The surface that this binder covered on its target, a bacterial C-methyltransferase domain-containing protein, was built mostly from helices, with a short stretch of strand and several loops. It was rich in aspartate and glutamate, with amide side chains and hydrophobic patches between them. The binder was a 66-residue minibinder with two helices. Every structure and binding effect described here was predicted by computation, and none was measured.

Target sequence: MKKGILSVLSFVGGSIAGISAAGSLLSKQVREKKRYADKHLAIMQVMNQWIINKQEGKSLVSFFEENEYKSIAIYGMSYLGERLVDELQDSDIEVCYGIDKNAENIYSDVDMKKPDDDLEDVDAVIVTAIFFFDEIEEQLEKVMDCPIISLEDIVQGV

Starting binder sequence: PPMPRSSEEKALRRRARELRREFLRENPDGRFSREQQRQAQALVDAAKRAHAEAQPEYDLERRLAA

In the starting model, the binder's first helix presented a row of positive side chains: Lys10, Arg13, Arg14, Arg17, Arg20, Arg21 and Arg25. Opposite them lay the target's Asp38, Asp134, Glu137, Glu141, Glu152 and Asp153. The binder's N-terminal loop rested near target Tyr69, Pro147 and Ile149, while its second helix reached the backbone of target Gly157 through Lys48. Each trial changed the working design, meaning the best one so far, and was judged against it.

Trial 1 made Arg20→Gln on the binder, and predicted binding was about level with the starting design. This first-helix arginine had formed a salt bridge with target Glu152 and leaned against Gln156. Glutamine gave up the bridge but hydrogen-bonded to Gln156, which may have offset the loss. The working design kept Arg20.

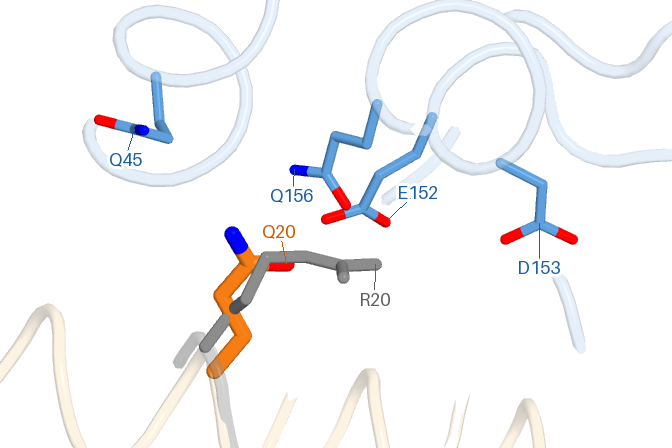
Arg20→Gln beside target Gln45, Glu152, Asp153 and Gln156, with the old side chain in gray, the new one in orange and target residues in blue. In every panel, a dashed line is a polar contact in that particular model; only those that persist from model to model count as bonds in the text.

In trial 2, modelled binding with Arg21→Pro + Pro28→Val worsened sharply. Binder Arg21 had lain against target Ala42 and paired with Glu152, whereas Pro28, in the binder's connecting loop, only grazed target Leu41 and Met44. The variant could not be placed reliably on the target. Proline removes the charge and tends to disrupt a helix, making it a plausible culprit, but the two substitutions were not separated. Both were dropped.

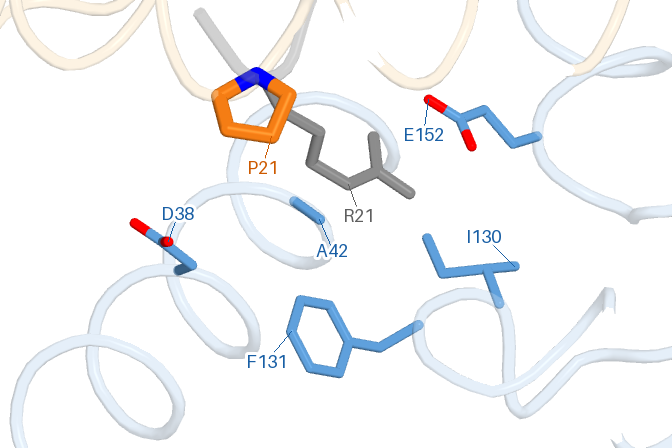
Arg21→Pro with target Asp38, Ala42, Ile130, Phe131 and Glu152.

When the binder acquired Pro2→Phe + Arg17→Val in trial 3, the complex was predicted to be far less stable. Binder Pro2 had nestled against target Tyr69, Asp123 and Pro147. Binder Arg17 had bridged target Asp134 and Asp153 while resting on Phe133 and Glu152. No dependable binding arrangement emerged, and the pair was discarded. A short, uncharged valine cannot replace those salt bridges, although the bulky phenylalanine may also have contributed.

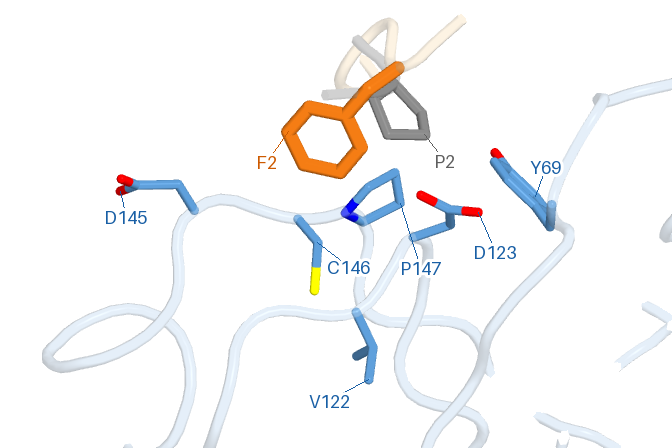
Pro2→Phe among target residues including Tyr69, Asp123 and Pro147.

In trial 4, Arg14→Val + Arg21→Lys was predicted to weaken binding greatly. The two first-helix arginines had formed salt bridges with target Asp134 and Glu152, respectively. Valine removed one positive charge, while lysine kept the other on a differently shaped side chain. The variant's position was too uncertain for new contacts to be read, and it was set aside.

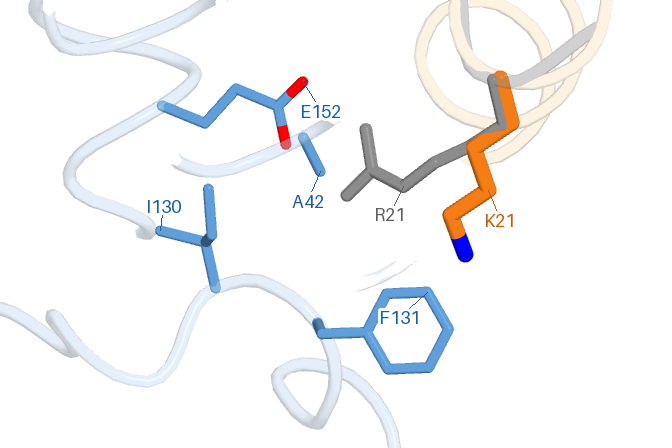
Arg21→Lys, with the variant laid onto the earlier design's pose, near target Ala42, Ile130, Phe131 and Glu152.

Trial 5 tested Arg21→Lys alone, and its computed effect on binding was strongly negative. Even with Arg14 intact, the binder had no well-defined placement, so positive charge at position 21 was apparently insufficient. Arginine reaches farther than lysine and ends in a flat group that can donate several hydrogen bonds. That geometry may have been needed to engage target Glu152 while lying against Ala42. Arg21 stayed.

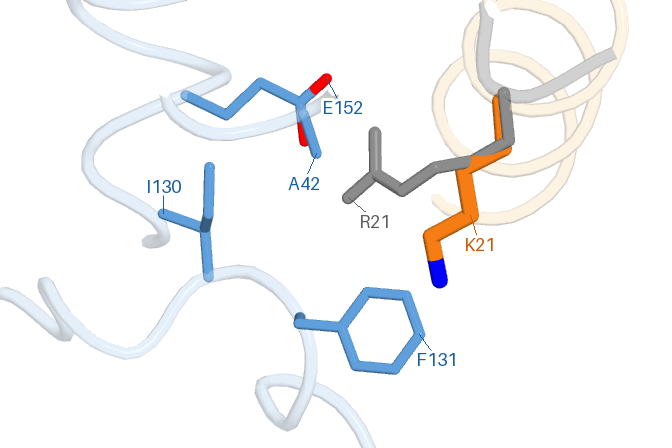
Arg21→Lys beside target Ala42, Ile130, Phe131 and Glu152.

With Phe32→Leu + Gln55→Arg made in trial 6, predicted binding went up. Position 32, in the connecting loop, had no persistent target contact before or after. Gln55 in the second helix had none either, but arginine there brushed target Glu66 and Asn67. Elsewhere, binder Lys10 gained a salt bridge to target Glu137, binder Arg13 a hydrogen bond to the backbone of target Asp153, and binder Val44 a contact with target Gln156. Extra positive charge plausibly suited this acidic edge, though neither substitution could be credited alone. Both entered the working design.

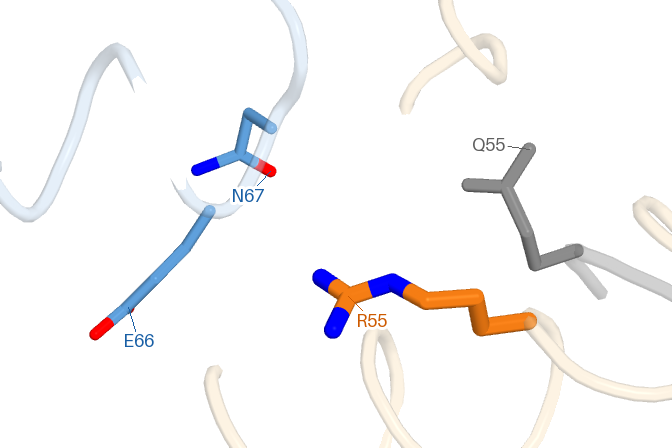
Gln55→Arg with target Glu66 and Asn67.

Trial 7 put Gly30→Phe + Arg62→Tyr on the binder, and computed binding fell far below that of the working design. Gly30 in the connecting loop had lightly touched target Leu41, Met44 and Gln45, and Arg62 in the second helix had just reached target Glu68. The prediction yielded no trustworthy complex. The loop may have needed glycine's small size or flexibility, or the lost charge may have mattered. Neither substitution was kept.

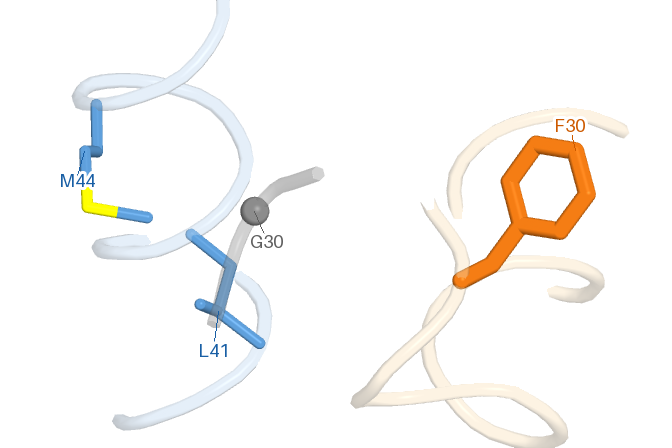
Gly30→Phe, with the variant superimposed on the earlier design's pose, near target Leu41 and Met44.

In trial 8, predicted binding with Arg31→Phe improved. Neither side chain at this loop position held a steady contact with the target, so direct contacts did not explain the gain. The new interactions appeared at binder Arg5, which settled against target Phe63 and hydrogen-bonded to Asn67. An indirect effect on how the binder sat was possible. Phe31 was carried forward.

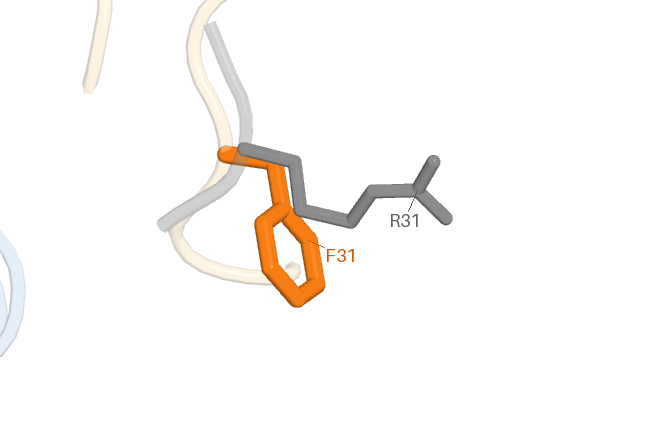
Arg31→Phe, with no target residue close enough to be drawn.

Once the binder acquired Arg13→Phe in trial 9, the modelled complex became more stable. Phenylalanine, in the first helix, still lay against target Asp153 but lost arginine's hydrogen bond to that residue's backbone. Meanwhile, binder Pro2 gained contact with target Pro147, the backbone of binder Met3 hydrogen-bonded to target Tyr69, and binder Leu24 met target Leu41. Arg13 had formed no salt bridge, which may be why its charge was dispensable even on an acidic surface. Phe13 joined the working design.

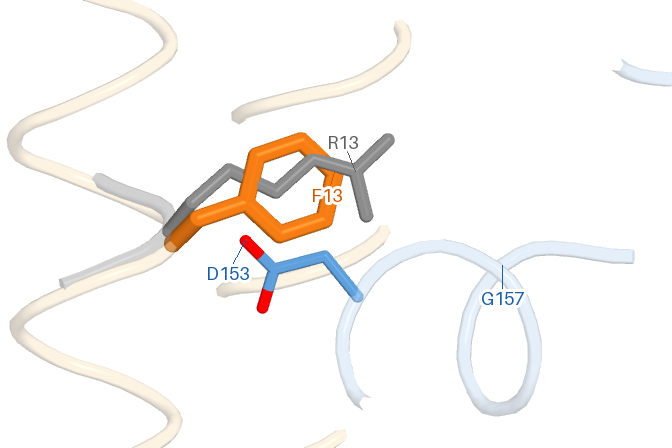
Arg13→Phe beside target Asp153 and Gly157.

In trial 10, Arg20→Leu was predicted to weaken binding. Leucine kept the contact with target Gln156 but lost the salt bridge to Glu152. The binder's N-terminal loop also lost contacts with target Pro147, Tyr69 and Phe63, although its Arg5 gained a bridge to target Asp153. Since glutamine had been tolerated, position 20 seemed to need a long polar side chain more than a charge. Leucine was not adopted.

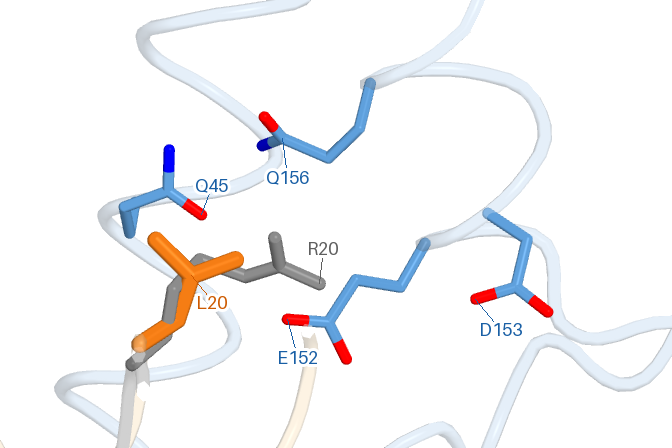
Arg20→Leu with target Gln45, Glu152, Asp153 and Gln156.

The predicted effect of Lys10→Ala + Arg17→Met in trial 11 was severely negative. Binder Lys10 had paired with target Glu137 and Glu141, and binder Arg17 with target Asp134 and Asp153. Methionine preserves much of arginine's length, but neither replacement can form a salt bridge. The variant found no convincing position and was rejected. This suggested that charge pairing along the first helix mattered, without showing which loss cost more.

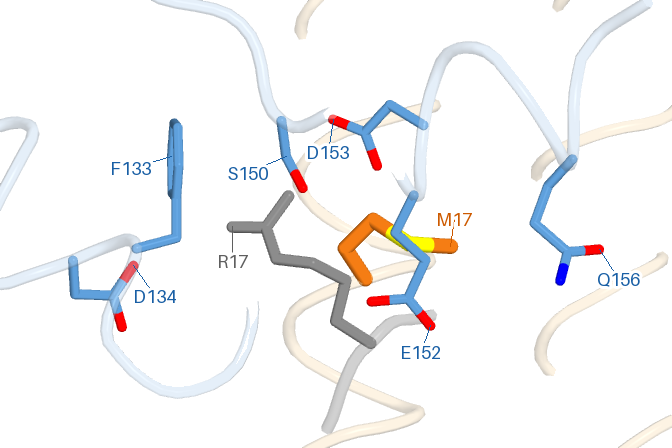
Arg17→Met among target residues including Phe133, Asp134, Glu152 and Asp153.

When Arg14→Glu + Arg20→Phe was made in trial 12, modelled binding went down steeply. Binder Arg14 had been bridging target Asp134 and Glu137, and a glutamate would be expected to repel both. Phenylalanine at position 20 could not pair with target Glu152. With no reliable bound structure, these explanations remained inferences, and the working design was unchanged.

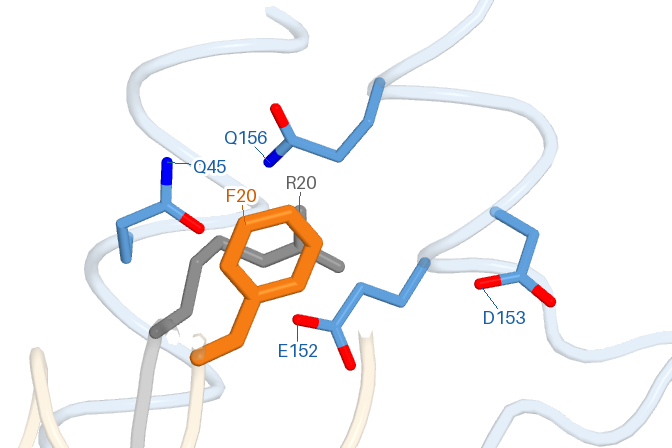
Arg20→Phe, with the variant overlaid on the earlier design's pose, near target Gln45, Glu152, Asp153 and Gln156.

Trial 13 placed Arg14→Met + Arg20→Ser on the binder, leaving predicted binding far below the working design's. Met14 only skimmed target Asp134, and Ser20 scarcely reached target Gln45 and Glu152, so the salt bridges at both positions were gone. Binder Arg5 gained bonds to target Asp153 and the backbone of Ile148, but the N-terminal loop lost contacts with target Pro147, Tyr69 and Phe63. Stripping these two arginines thus appeared costly even without a charge reversal, and both were retained.

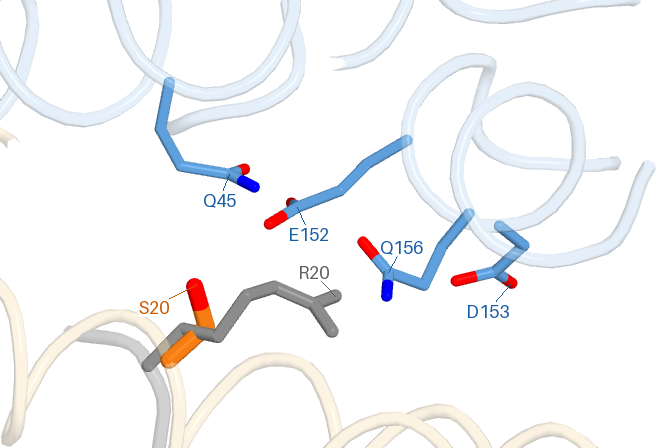
Arg20→Ser beside target Gln45, Glu152, Asp153 and Gln156.

In trial 14, computed binding with Pro56→Ala held roughly steady. Alanine usually suits a helix better than proline, but neither residue made a lasting target contact from this site in the second helix. Binder Pro2 lost its contact with target Pro147 and binder Arg5 its hydrogen bond to target Asn67, at no evident net cost. Pro56 remained.

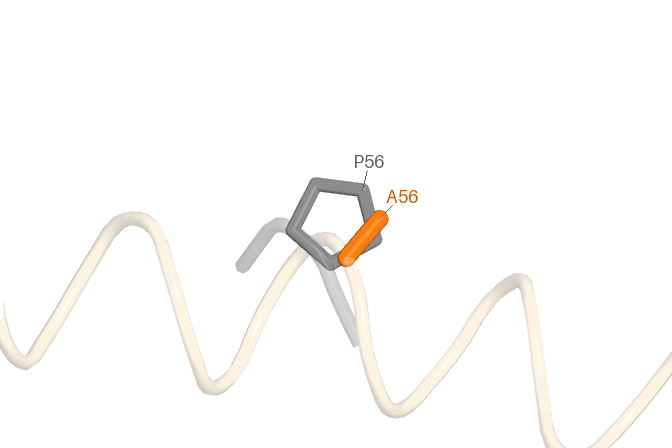
Pro56→Ala, with no target residue near enough to be shown.

With the binder carrying Arg5→Tyr in trial 15, the complex was expected to be less stable. Arginine had stretched across target Phe63, Pro147 and Ile149 and hydrogen-bonded to Asn67, whereas tyrosine retained only the Ile149 contact. Nearby, binder Pro2 and Met3 lost interactions with target Pro147 and Tyr69, and binder Arg55 lost a salt bridge to target Glu68. A new contact between binder Leu32 and target Gln45 apparently did not compensate. The large ring may have fitted this patch poorly, and it was not kept.

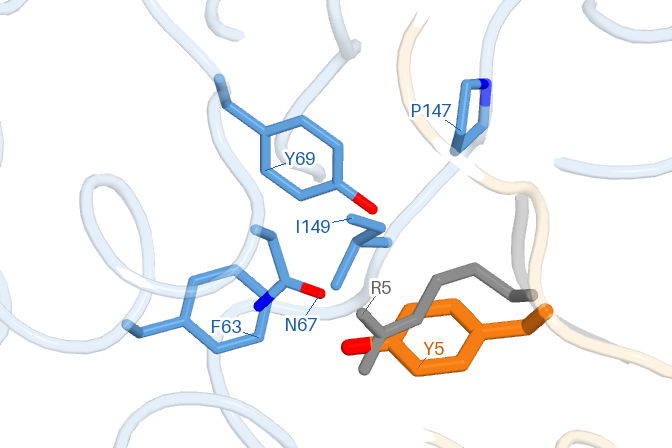
Arg5→Tyr with target Phe63, Asn67, Tyr69, Pro147 and Ile149.

In trial 16, Arg5→His + Phe13→Lys was predicted to leave binding essentially unchanged. Histidine preserved the contacts with target Phe63, Pro147 and Ile149 and hydrogen-bonded to Tyr69 in place of Asn67. Lysine lay against target Asp153 as phenylalanine had, and binder Leu32 met target Gln45. Histidine's smaller polar ring seemed able to do what tyrosine had not, although the two substitutions could have offset each other. Neither was carried forward.

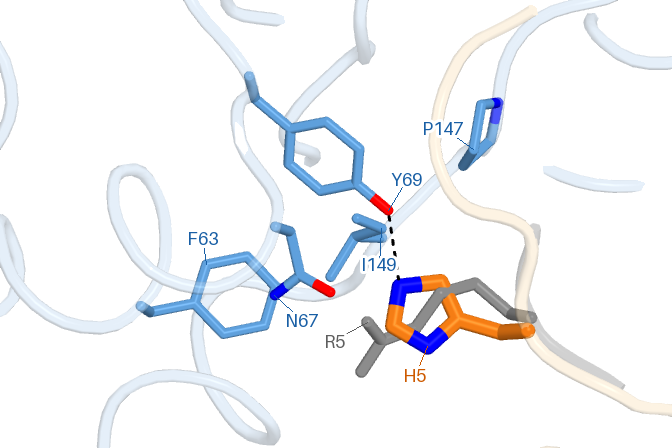
Arg5→His beside target Phe63, Asn67, Tyr69, Pro147 and Ile149.

The modelled effect of Pro2→His + Arg25→Gln in trial 17 was about neutral. Histidine gave up proline's contact with target Tyr69, but lay against Asp123, Cys146 and Pro147 and hydrogen-bonded to Asp121, Asp123 and the backbone of Val122. Binder Met3 also gained contact with target Asn67. Glutamine at position 25 lost the salt bridge to target Asp38, while removing a positive charge close to target Lys34. Gains and losses may have cancelled, and the working design stayed as it was.

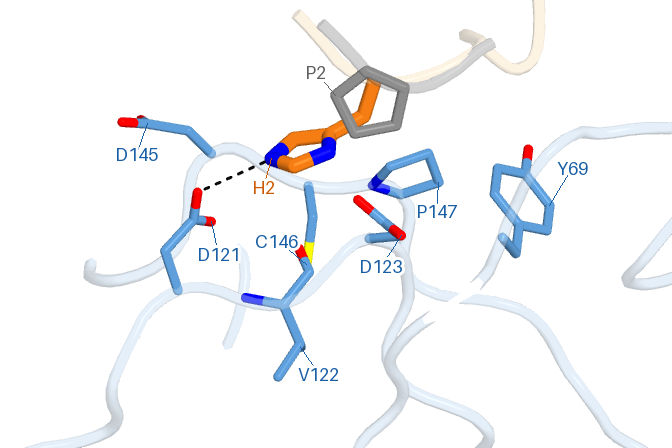
Pro2→His among target residues including Tyr69, Asp121, Val122, Asp123 and Pro147.

When Phe13→Gln + Pro28→Gly was made in trial 18, predicted binding rose. Glutamine maintained the contact with target Asp153, and glycine came lightly against target Leu41, where proline had held no steady contact. Farther along the connecting loop, Phe31 and Leu32 settled against target Asn48 and Gln45, respectively. Binder Arg25 lost its close packing with target Asp38 but kept the salt bridge. Glycine may have let the loop approach the target, and glutamine may have suited its polar surroundings, but their contributions were not isolated. Both were kept.

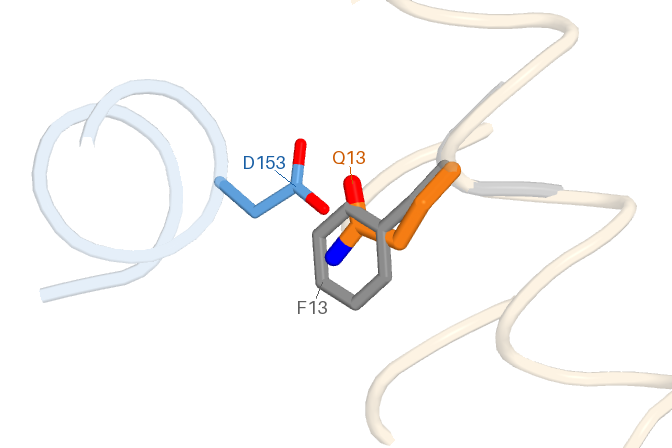
Phe13→Gln with target Asp153.

That variant was the best design overall, differing from the start by Arg13→Gln + Pro28→Gly + Arg31→Phe + Phe32→Leu + Gln55→Arg. It was predicted to bind far better than the starting design, and its interface was modelled with confidence.

Final binder sequence: PPMPRSSEEKALQRRARELRREFLRENGDGFLSREQQRQAQALVDAAKRAHAEARPEYDLERRLAA

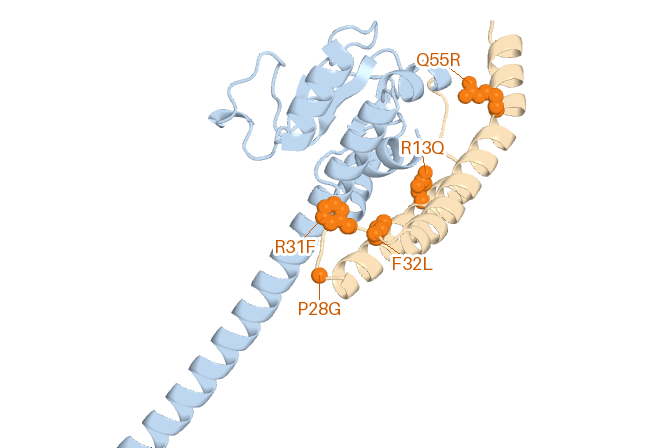
The whole final complex, with the target in pale blue, the binder in pale orange and the side chains that differ from the start as orange spheres.

For this target, the predictions favored a helix that matched long, positive side chains to the acidic surface. Binder Lys10 paired with target Glu137 and Glu141, binder Arg14 with target Asp134, binder Arg17 with target Asp134 and Asp153, and binder Arg20 and Arg21 with target Glu152. The evidence was clearest for arginine at position 21, which even lysine could not replace. Position 20 accepted glutamine but fared worse with leucine. Every variant that altered position 10, 14 or 17 did much worse, though always with a second substitution present. Position 13 needed no charge, and the charge at position 25 could be given up, at least alongside His2.

Around that helix, the predictions favored a side chain at position 5 that could both cover target Phe63, Pro147 and Ile149 and form a hydrogen bond, as arginine and histidine did. They also favored a connecting loop with Gly28, Phe31 and Leu32, and Arg55 near target Glu66, although only Phe31 among these was tested alone. The changes they argued against were tyrosine at position 5, the pairing of Phe30 with Tyr62 and, above all, shortening, neutralizing or reversing the central salt-bridging side chains of the first helix without supplying a suitable polar contact in their place.